A loop phenylalanine marked the binding site on the target, an Actinomycetota protein containing a mycothiol-dependent maleylpyruvate isomerase metal-binding domain. The binder was a 114-residue nanobody. All structures and outcomes here were computed, and no affinity was measured.

Target sequence: MTGDGDLQWAVANEFSALADLLDGISDAEWDTPSLCEGWRIREVVAHVTMAARYPEDQFMARLRECAFDFTRLSNEIARSDAELATAELVANLRSDIMRRWTPPGGGYHGALNHVVIHGLDATVPLGVSGRVPEETMRVVLNDLTAGGGHSNFGIDIEGRGLRATDLEWSYGSGAELRGTGEDLALMICGRTLPAGRVEGEPL

Starting nanobody: QVQLQESGGGLVQAGGSLRLSCAASGSIPSFLALGWYRQAPGKQREFVAISLRGDTEYAGSVKGRFTISRDNAKNTVYLQMNSLEPEDTAVYYCNVINMINDYWGQGTQVTVSA

Backbone model:
């Protein structure tokens, strides 16, 4: 398969795949800590589906009420909406809204990066790996490295090589870090991974 | 992905003025929240000003002295800082909020000498 993929189709596919996986886990498993500090899987899902429940004008009104503190508002929404029934959280992942929604200014690249990374925040703690299709993972890795050696997460990869062990993808030159595409993406996004997941001299 | 680059910082004497600029990559819809924050040495980052759907809001300490504006054609937000005081010395950060994340620039140093 050549990977000419429709970005919107890839976004919709990732939401559907995450919904299918999480529909099959127990309520106790929804309480598993995620890779996002302080959030369980249920908070991650509540966060990643926020646009299904909050039109842009309502989000901005809530942002004003939180003194324009996005982290505070994001945490408040994630915690409050994590108390929705798990069937409702799964239905939000399957919603027509999330399948077609893009973050303002971010397009389908923004939507894809968002659902893939937060999807991994939920599924890695469940012991799930290799879930993201190879072509989707390549797009995400290219997007995450497009800024050269600098990322929005404060992780500096300048002067380093990155090599995926489970797909044809590499970045940069210099001392090489090796891992699955999923683990490399999480590392670039500043997540703490279990020991031994990425090989090479640490960043 | 949204990338932000601040400019316009520098050294200025008390009572002076500076204009900070923040250029954003990609298209920034007018309804996005675009703002300025600052962090003085040893202190937490604090809110300065925000532009939201044509409305503006300011921290009490800068109200009447600072003005936020945006030029949508240039994907740029500005902070006009007048009547600067030594207490305004900080790194100033541009910020955009797009419902899934907040994005920050690298910051630009403003130093106000007595």
């Amino acid at each position: 398969m050549t990977g000419d993929g429709d970005l919107q189709w890839a976004v919709a596919n990732e939401f559907s795949a995450l919904a299918d996986l999480l529909d099959g886990i127990s309520d106790a498993e929804w309480d598993t800590p995620s890779l996002c500090e302080g959030w369980r899987i249920r908070e991650v899902v509540a966060h990643v589906t926020m646009a299904a429940r909050y039109p842009e004008d309502q989000f901005m009104a809530r942002l004003r009420e939180c003194a324009f503190d996005f982290t505070r508002l994001s945490n408040e929404i994630a915690r409050s909406d994590a108390e929705l029934a798990t069937a409702e959280l799964v239905a939000n992942l399957r919603s027509d809204i999330m399948r077609r929604w893009t973050p303002p200014g971010g397009g389908y690249h923004g939507a894809l990066n968002h659902v893939v990374i937060h999807g991994l925040d939920a599924t890695v703690p469940l012991g799930v790996s290799g879930r993201v299709p190879e072509e989707t993972m390549r797009v995400v890795l290219n997007d995450l490295t497009a800024g050269g050696g600098h990322s929005n997460f404060g992780i500096d990869i300048e002067g380093r090589g990155l090599r995926a062990t489970d797909l044809e993808w590499s970045y940069g030159s210099g001392a090489e870090l090796r891992g699955t595409g999923e683990d490399l993406a999480l590392m670039i996004c500043g997540r703490t991974l279990p020991a031994g997941r990425v090989e090479g001299e640490p960043l | 992905q949204v990338q932000l680059q601040e400019s316009g910082g520098g050294l200025v004497q008390a009572g002076g003025s500076l204009r900070l600029s923040c250029a954003a990559s990609g298209s920034i819809p007018s309804f996005l929240a675009l703002g300025w924050y600052r962090q003085a040495p040893g202190k937490q980052r604090e809110f300065v000003a925000i532009s939201l759907r044509g409305d503006t809001e300011y921290a009490g300490s800068v109200k009447g002295r600072f003005t936020i504006s945006r030029d949508n054609a240039k994907n740029t937000v500005y902070l006009q800082m007048n009547s600067l005081e030594p207490e305004d010395t900080a790194v100033y950060y541009c910020n955009v909020i797009n419902m899934i994340n907040d994005y920050w620039g690298q910051g630009t140093q403003v130093t106000v000498s007595a």

That phenylalanine, target Phe68, lay against binder Phe47, Ile50 and Glu57, and its backbone formed a hydrogen bond with binder Tyr37. The nanobody's CDR1 rested on target Pro104 and Gly105, CDR2 formed salt bridges with target Arg64, and CDR3 met a largely nonpolar surface around target Phe59, Phe70 and Trp101. Numbering runs sequentially along each chain and follows no antibody scheme. All mutations were in the nanobody, and each mutant was compared with the parent sequence, the best design up to that point.

## Positions 99 and 101

Mutating Met99 to Trp and Asn101 to Phe was predicted to destabilize the complex severely. In CDR3, Met99 had packed against target Ala51, Glu56, Phe59 and Trp101. Tryptophan kept these partners and added target Pro55 and Pro104, while Phe101, like the asparagine, only grazed target Phe70. A rigid indole may have fitted less well than flexible methionine, but neither mutation was tested alone.

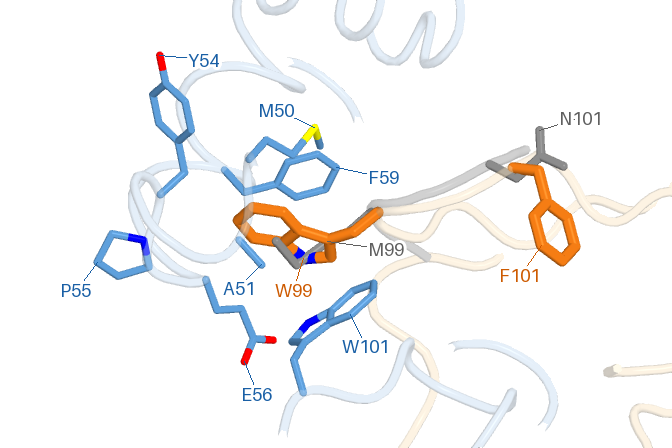
Met99 to Trp and Asn101 to Phe, with old side chains in gray, new ones in orange, and target residues including Ala51, Phe59 and Trp101 in blue. The close-ups each come from a single predicted structure, whose polar contacts are dashed; only those that persist from model to model count as bonds in the text.

## Position 98

Asn98 to Met, also in CDR3, was expected to reduce affinity sharply. The asparagine had rested on target Pro104, but the mutant could not be placed reliably on the target, leaving no contacts to explain the loss.

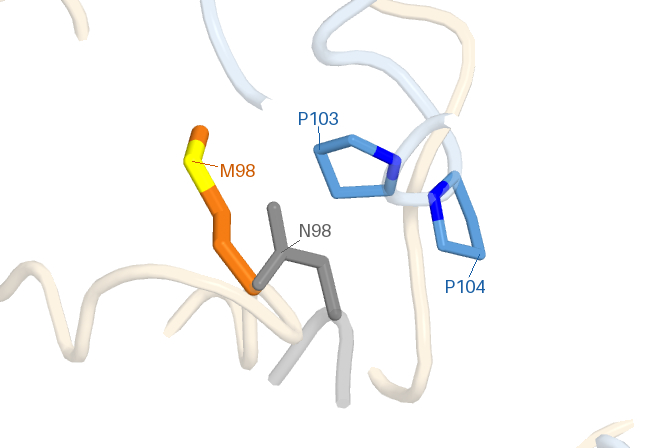
Asn98 to Met, overlaid on the parent pose beside target Pro103 and Pro104.

## Position 33

Changing Ala33 to Arg in CDR1 was predicted to be highly damaging. Alanine had made only slight contact with target Met60 and Leu63, and the mutant had no dependable binding pose. A long, charged side chain was probably hard to accommodate beside these nonpolar residues.

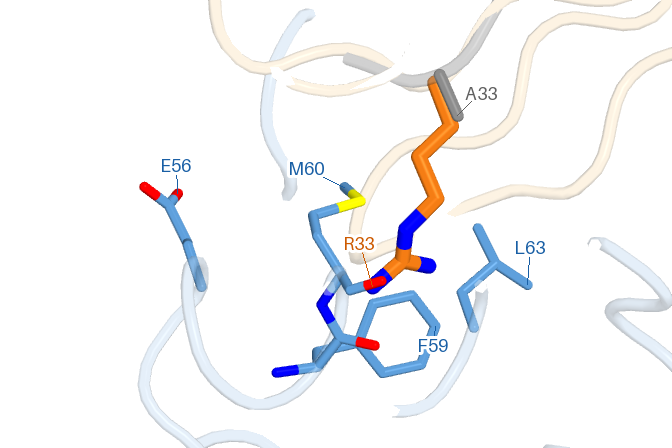
Ala33 to Arg, overlaid on the parent pose near target Phe59, Met60 and Leu63.

## Positions 31 and 102

The mutant carrying Phe31 to His and Asp102 to Leu was predicted to bind more weakly. Position 31 in CDR1 traded packing on target Pro104 for a hydrogen bond to target Glu56, while position 102 in CDR3 stayed against target Phe70. Binder Asn98 gained a hydrogen bond to the backbone of target Pro104, and binder Met99 lost target Trp101. The new polar contacts may not have made up for the lost packing.

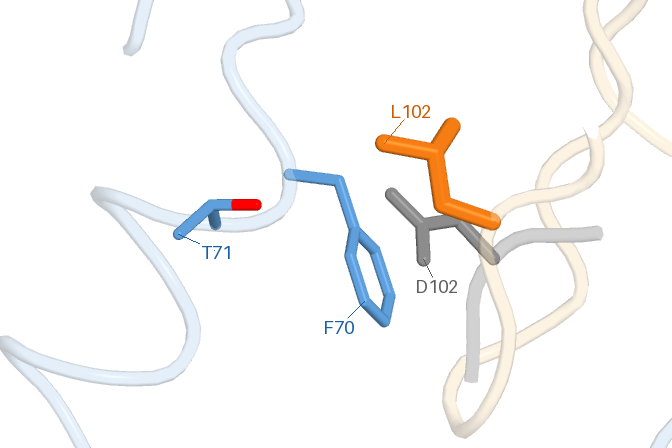
Asp102 to Leu beside target Phe70 and Thr71.

## Positions 31, 98 and 101

Together, Phe31 to Trp, Asn98 to Gln and Asn101 to Ser were predicted to destabilize the complex greatly. The first two enlarged side chains that had lain on target Pro104, and the third shortened one at the edge of target Phe70. The modelled pose was too uncertain to reveal which mattered.

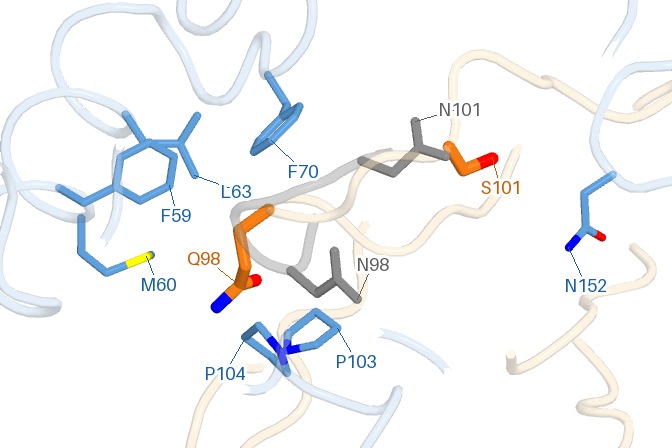
Asn98 to Gln and Asn101 to Ser, with target Phe70, Pro103 and Pro104.

## Positions 27 and 53

Ser27 to Ala with Arg53 to Leu was expected to reduce affinity steeply. Ser27 in CDR1 had only brushed target Gly105, as Arg53 in CDR2 had target Glu56, yet the mutant had no credible pose. Removing a positive charge near the glutamate may have contributed, although such light contacts did not explain so large an effect.

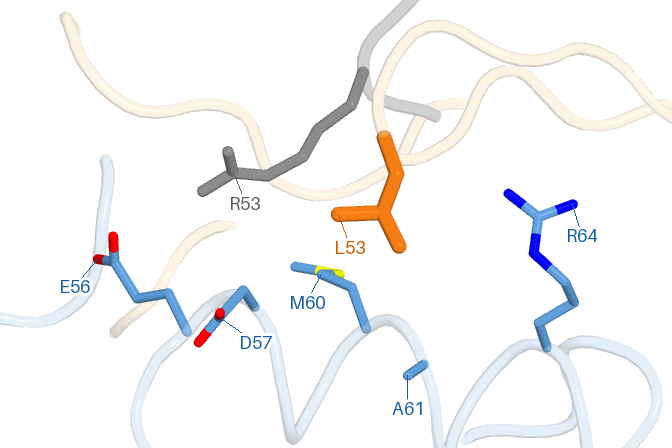
Arg53 to Leu, overlaid on the parent pose near target Glu56, Asp57 and Met60.

## Position 30

Ser30 to Glu was predicted to stabilize the complex. This CDR1 serine had no consistent partner, whereas glutamate packed against target Pro104 and Gly105. No salt bridge appeared, so the benefit probably came from a closer fit to the loop. The mutant became the parent sequence.

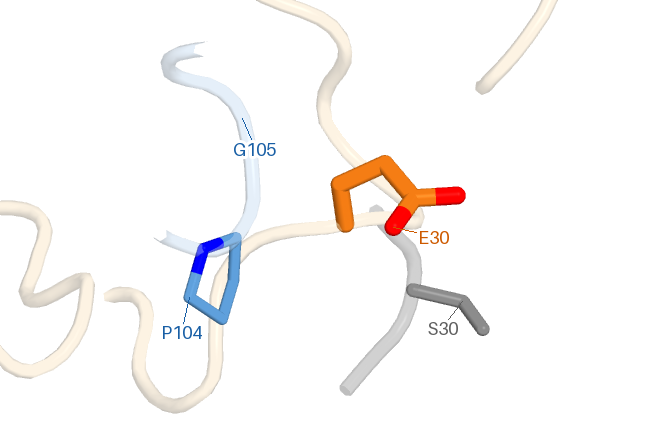
Ser30 to Glu beside target Pro104 and Gly105, with the earlier binder overlaid on the mutant pose.

## Positions 32 and 57

Combining Leu32 to Phe with Glu57 to Asp was predicted to be very damaging. In CDR1, phenylalanine met the same target residues as leucine had: Glu56, Phe59, Met60 and Pro104. In CDR2, aspartate lost both the salt bridge to target Arg64 and the packing on target Phe68. Being one methylene shorter than glutamate, it likely lacked the reach, although the added bulk at position 32 could also have hurt.

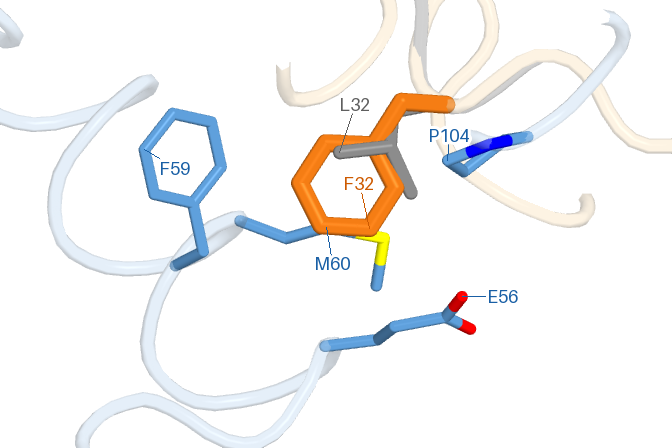
Leu32 to Phe among target Glu56, Phe59, Met60 and Pro104.

## Positions 100 and 102

The CDR3 mutations Ile100 to Val and Asp102 to Gln were expected to enhance affinity. Valine gave up target Pro103 but stayed on target Trp101 and His114. Glutamine retained the packing on target Phe70 and added a hydrogen bond to target Thr71, plausibly through its greater length. Binder Met99 also gained target Tyr54 while losing target Glu56 and Trp101. Both mutations were carried forward, with their separate contributions unresolved.

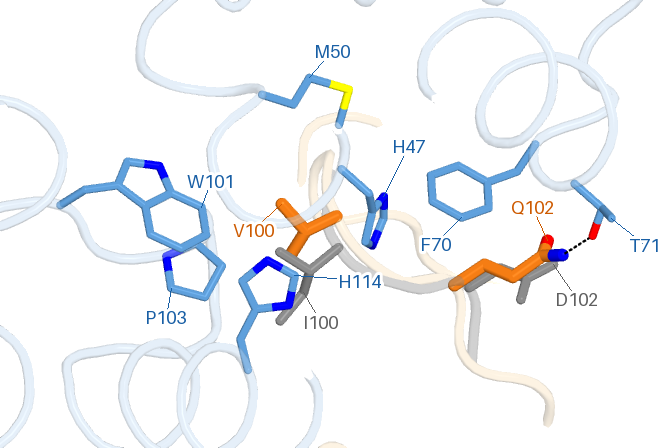
Ile100 to Val and Asp102 to Gln, with target Phe70, Thr71, Trp101 and His114.

## Positions 30, 32 and 52

With Glu30 to Asp, Leu32 to Thr and Leu52 to Trp, the nanobody was predicted to bind more weakly. Asp30 lost the glutamate's by now light contact with target Pro104 and Gly105. Small, polar Thr32 only skimmed that loop and no longer packed on target Glu56, Phe59 or Met60, a plausible cost. Position 52 in CDR2 moved from target Phe68 to target Asp57 and Met60.

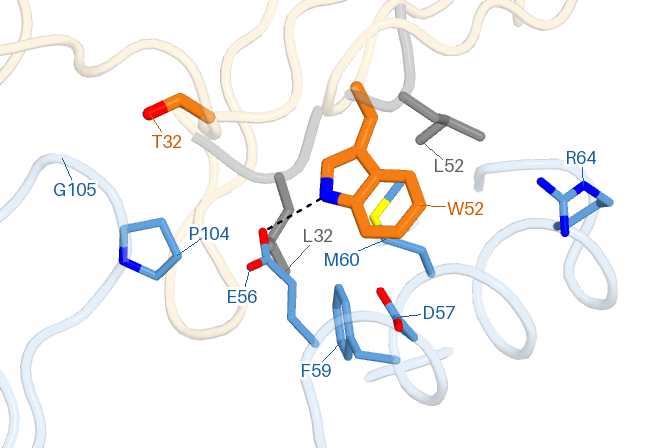
Leu32 to Thr and Leu52 to Trp near target Asp57, Phe59, Met60 and Pro104.

## Positions 31 and 57

Phe31 to Thr plus Glu57 to Val was predicted to destabilize the complex strongly. Threonine replaced packing on target Gly105 with a hydrogen bond to target Glu56, and neighboring binder Leu32 lost target Glu56, Phe59 and Met60. Valine still lay on target Phe68 but could not form a salt bridge with target Arg64. Either loss could have accounted for the result.

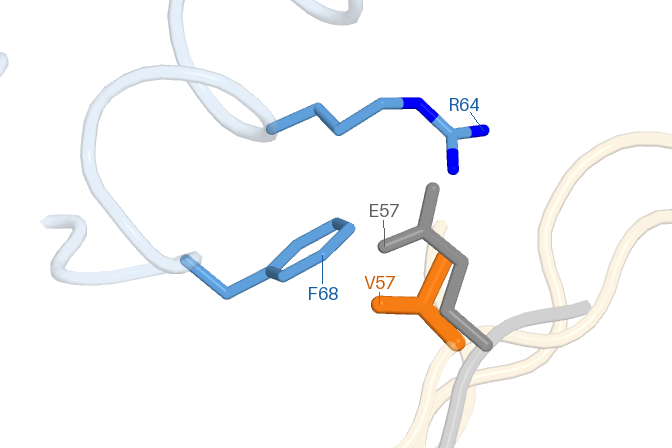
Glu57 to Val beside target Arg64 and Phe68.

## Positions 31, 97 and 98

A mutant combining Phe31 to Val, Ile97 to Trp and Asn98 to Ile was predicted to bind far more weakly. In the parent sequence, Phe31 had lain on target Gly105, Ile97 on target Phe59, Leu63 and Phe70, and Asn98 on target Pro103 and Pro104. Tryptophan may have been too large for the isoleucine's niche, but no trustworthy pose emerged to support this.

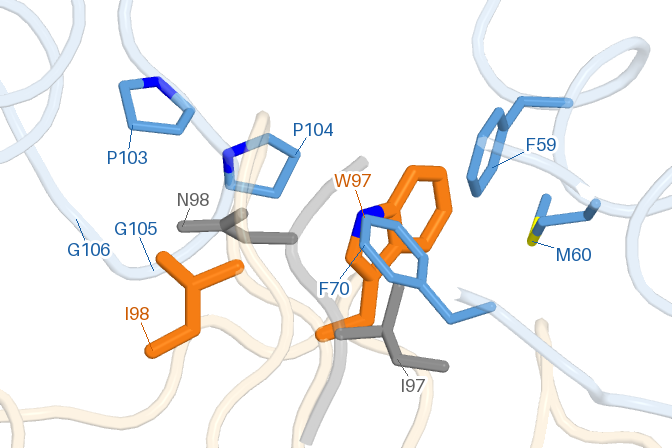
Ile97 to Trp and Asn98 to Ile, overlaid on the parent pose near target Phe59, Phe70 and Pro104.

## Positions 55, 98 and 101

Together, Asp55 to Glu, Asn98 to Met and Asn101 to Glu were predicted to be advantageous. Glu55 in CDR2 formed a salt bridge with target Arg64, which aspartate had scarcely reached in the parent sequence. Met98 kept the packing on target Pro103 and Pro104, and Glu101 lay loosely near target Phe70, Gly110 and His114. Binder Met99 gained target Trp101 and Pro104, and binder Val100 gained target Met50, suggesting a better-seated CDR3.

All three mutations were retained. Asn98 to Met alone had been predicted to be very damaging in the starting design, so its effect apparently depended on the surrounding sequence.

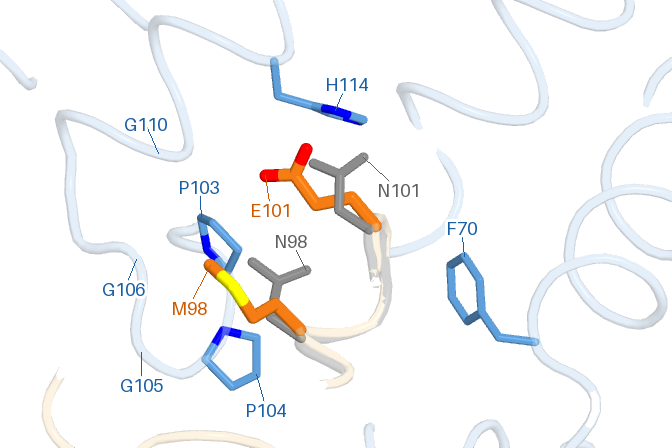
Asn98 to Met and Asn101 to Glu, with target Phe70, Pro103, Pro104 and His114.

## Position 55, arginine

Glu55 to Arg was predicted to be tolerated, with essentially no change. It replaced the salt bridge with a positive charge close to target Arg64, and binder Met99 lost target Pro104. Indifference to a charge reversal suggested that this bridge contributed little. The parent sequence was kept.

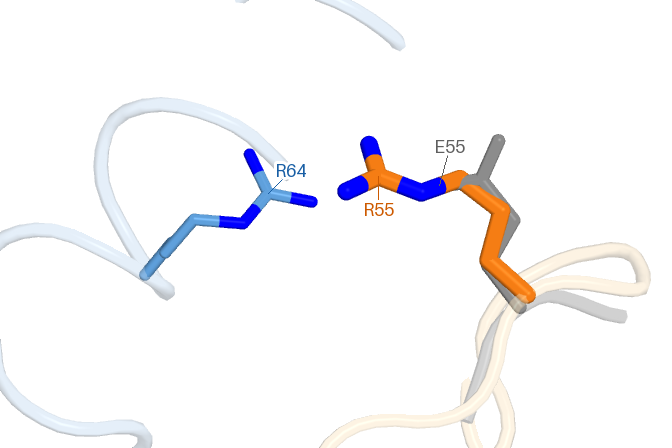
Glu55 to Arg beside target Arg64.

## Position 55, isoleucine

Mutating Glu55 to Ile was expected to leave affinity about the same. Isoleucine lost the bridge to target Arg64 and found no other lasting contact. Glu55 was retained, but the earlier triple mutant's gain now seemed more likely to have come from its CDR3 mutations.

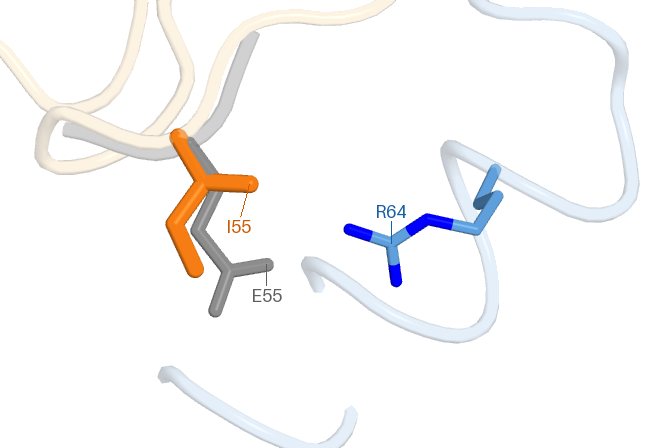
Glu55 to Ile beside target Arg64.

## Positions 31, 53 and 57

Phe31 to Leu, Arg53 to Lys and Glu57 to Gln were jointly predicted to be severely damaging. Leucine only grazed target Pro104 and Gly105, where phenylalanine had packed on the glycine. Lysine preserved a salt bridge to target Glu56 but lost target Met60. Glutamine stayed on target Phe68 without the charge to bridge to target Arg64. CDR3 also lost contacts with target Trp101, Pro104 and Asn152. The result again implicated binder Glu57 without isolating it.

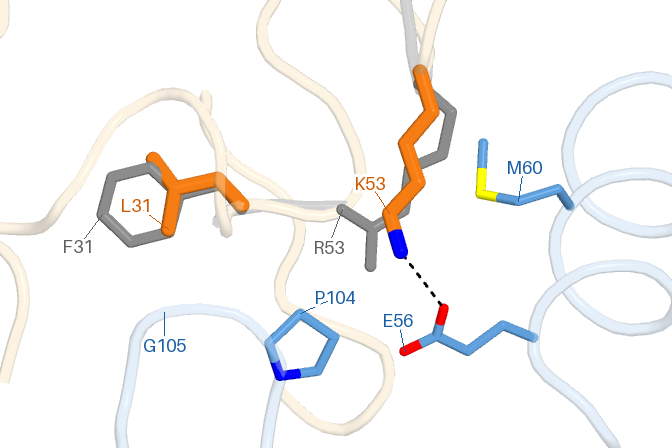
Arg53 to Lys and Phe31 to Leu, with target Glu56, Met60, Pro104 and Gly105.

## Position 103

Tyr103 to Asn in CDR3 was predicted to be neutral. Tyrosine had lightly touched target His150 and Asn152, whereas asparagine packed against the latter and hydrogen-bonded to it. Binder Gln102 lost its backbone hydrogen bond to that same residue, and binder Met99 lost target Met50, so gains and losses may have cancelled. The mutation was not carried forward.

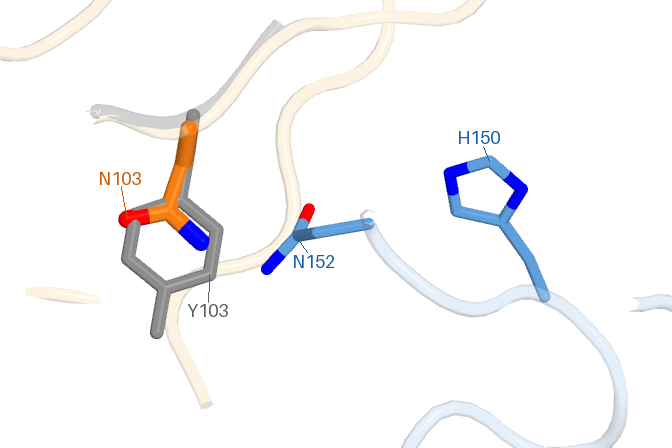
Tyr103 to Asn beside target His150 and Asn152.

## The resulting design

The best design combined Ser30 to Glu, Asp55 to Glu, Asn98 to Met, Ile100 to Val, Asn101 to Glu and Asp102 to Gln. It was predicted to bind far more tightly than the starting nanobody, with a confidently modelled interface.

Final sequence: QVQLQESGGGLVQAGGSLRLSCAASGSIPEFLALGWYRQAPGKQREFVAISLRGETEYAGSVKGRFTISRDNAKNTVYLQMNSLEPEDTAVYYCNVIMMVEQYWGQGTQVTVSA

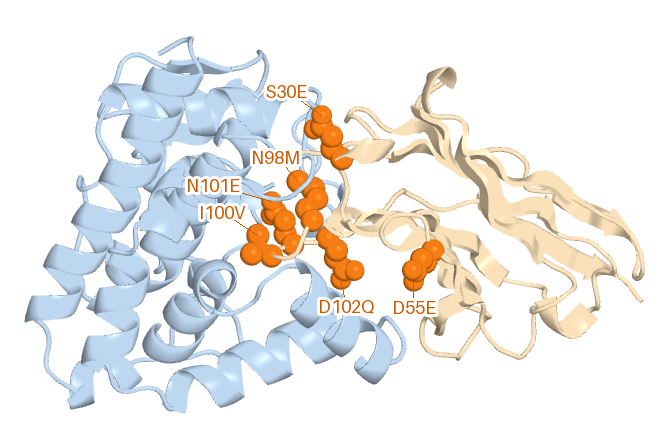
The final complex, with the target in pale blue, the binder in pale orange and side chains that differ from the start as orange spheres.

## What the predictions favored

The predictions favored aliphatic and methionine side chains on the target's nonpolar surface: binder Leu32 on target Phe59 and Met60, binder Ile97 on target Leu63 and Phe70, and binder Met99 and Val100 around target Met50 and Trp101. Binder Glu30, Phe31 and Met98 lined the target loop from Pro103 to Gly105, although the methionine was accepted only alongside other mutations. Binder Tyr37, Phe47 and Ile50 held target Phe68 and were never varied.

Among polar residues, the favored design had a long acidic side chain at position 57, reaching both target Arg64 and Phe68, an arginine at 53 paired with target Glu56, and a glutamine at 102 bonded to target Thr71. Position 55 was permissive despite its salt bridge, and position 103 accepted asparagine.

The predictions most directly disfavored arginine at position 33. They also went against every mutant that replaced Phe31, Arg53 or Glu57, shrank Leu32, or placed an aromatic ring at position 32, 97 or 99, although each of those changes was tested only in combination.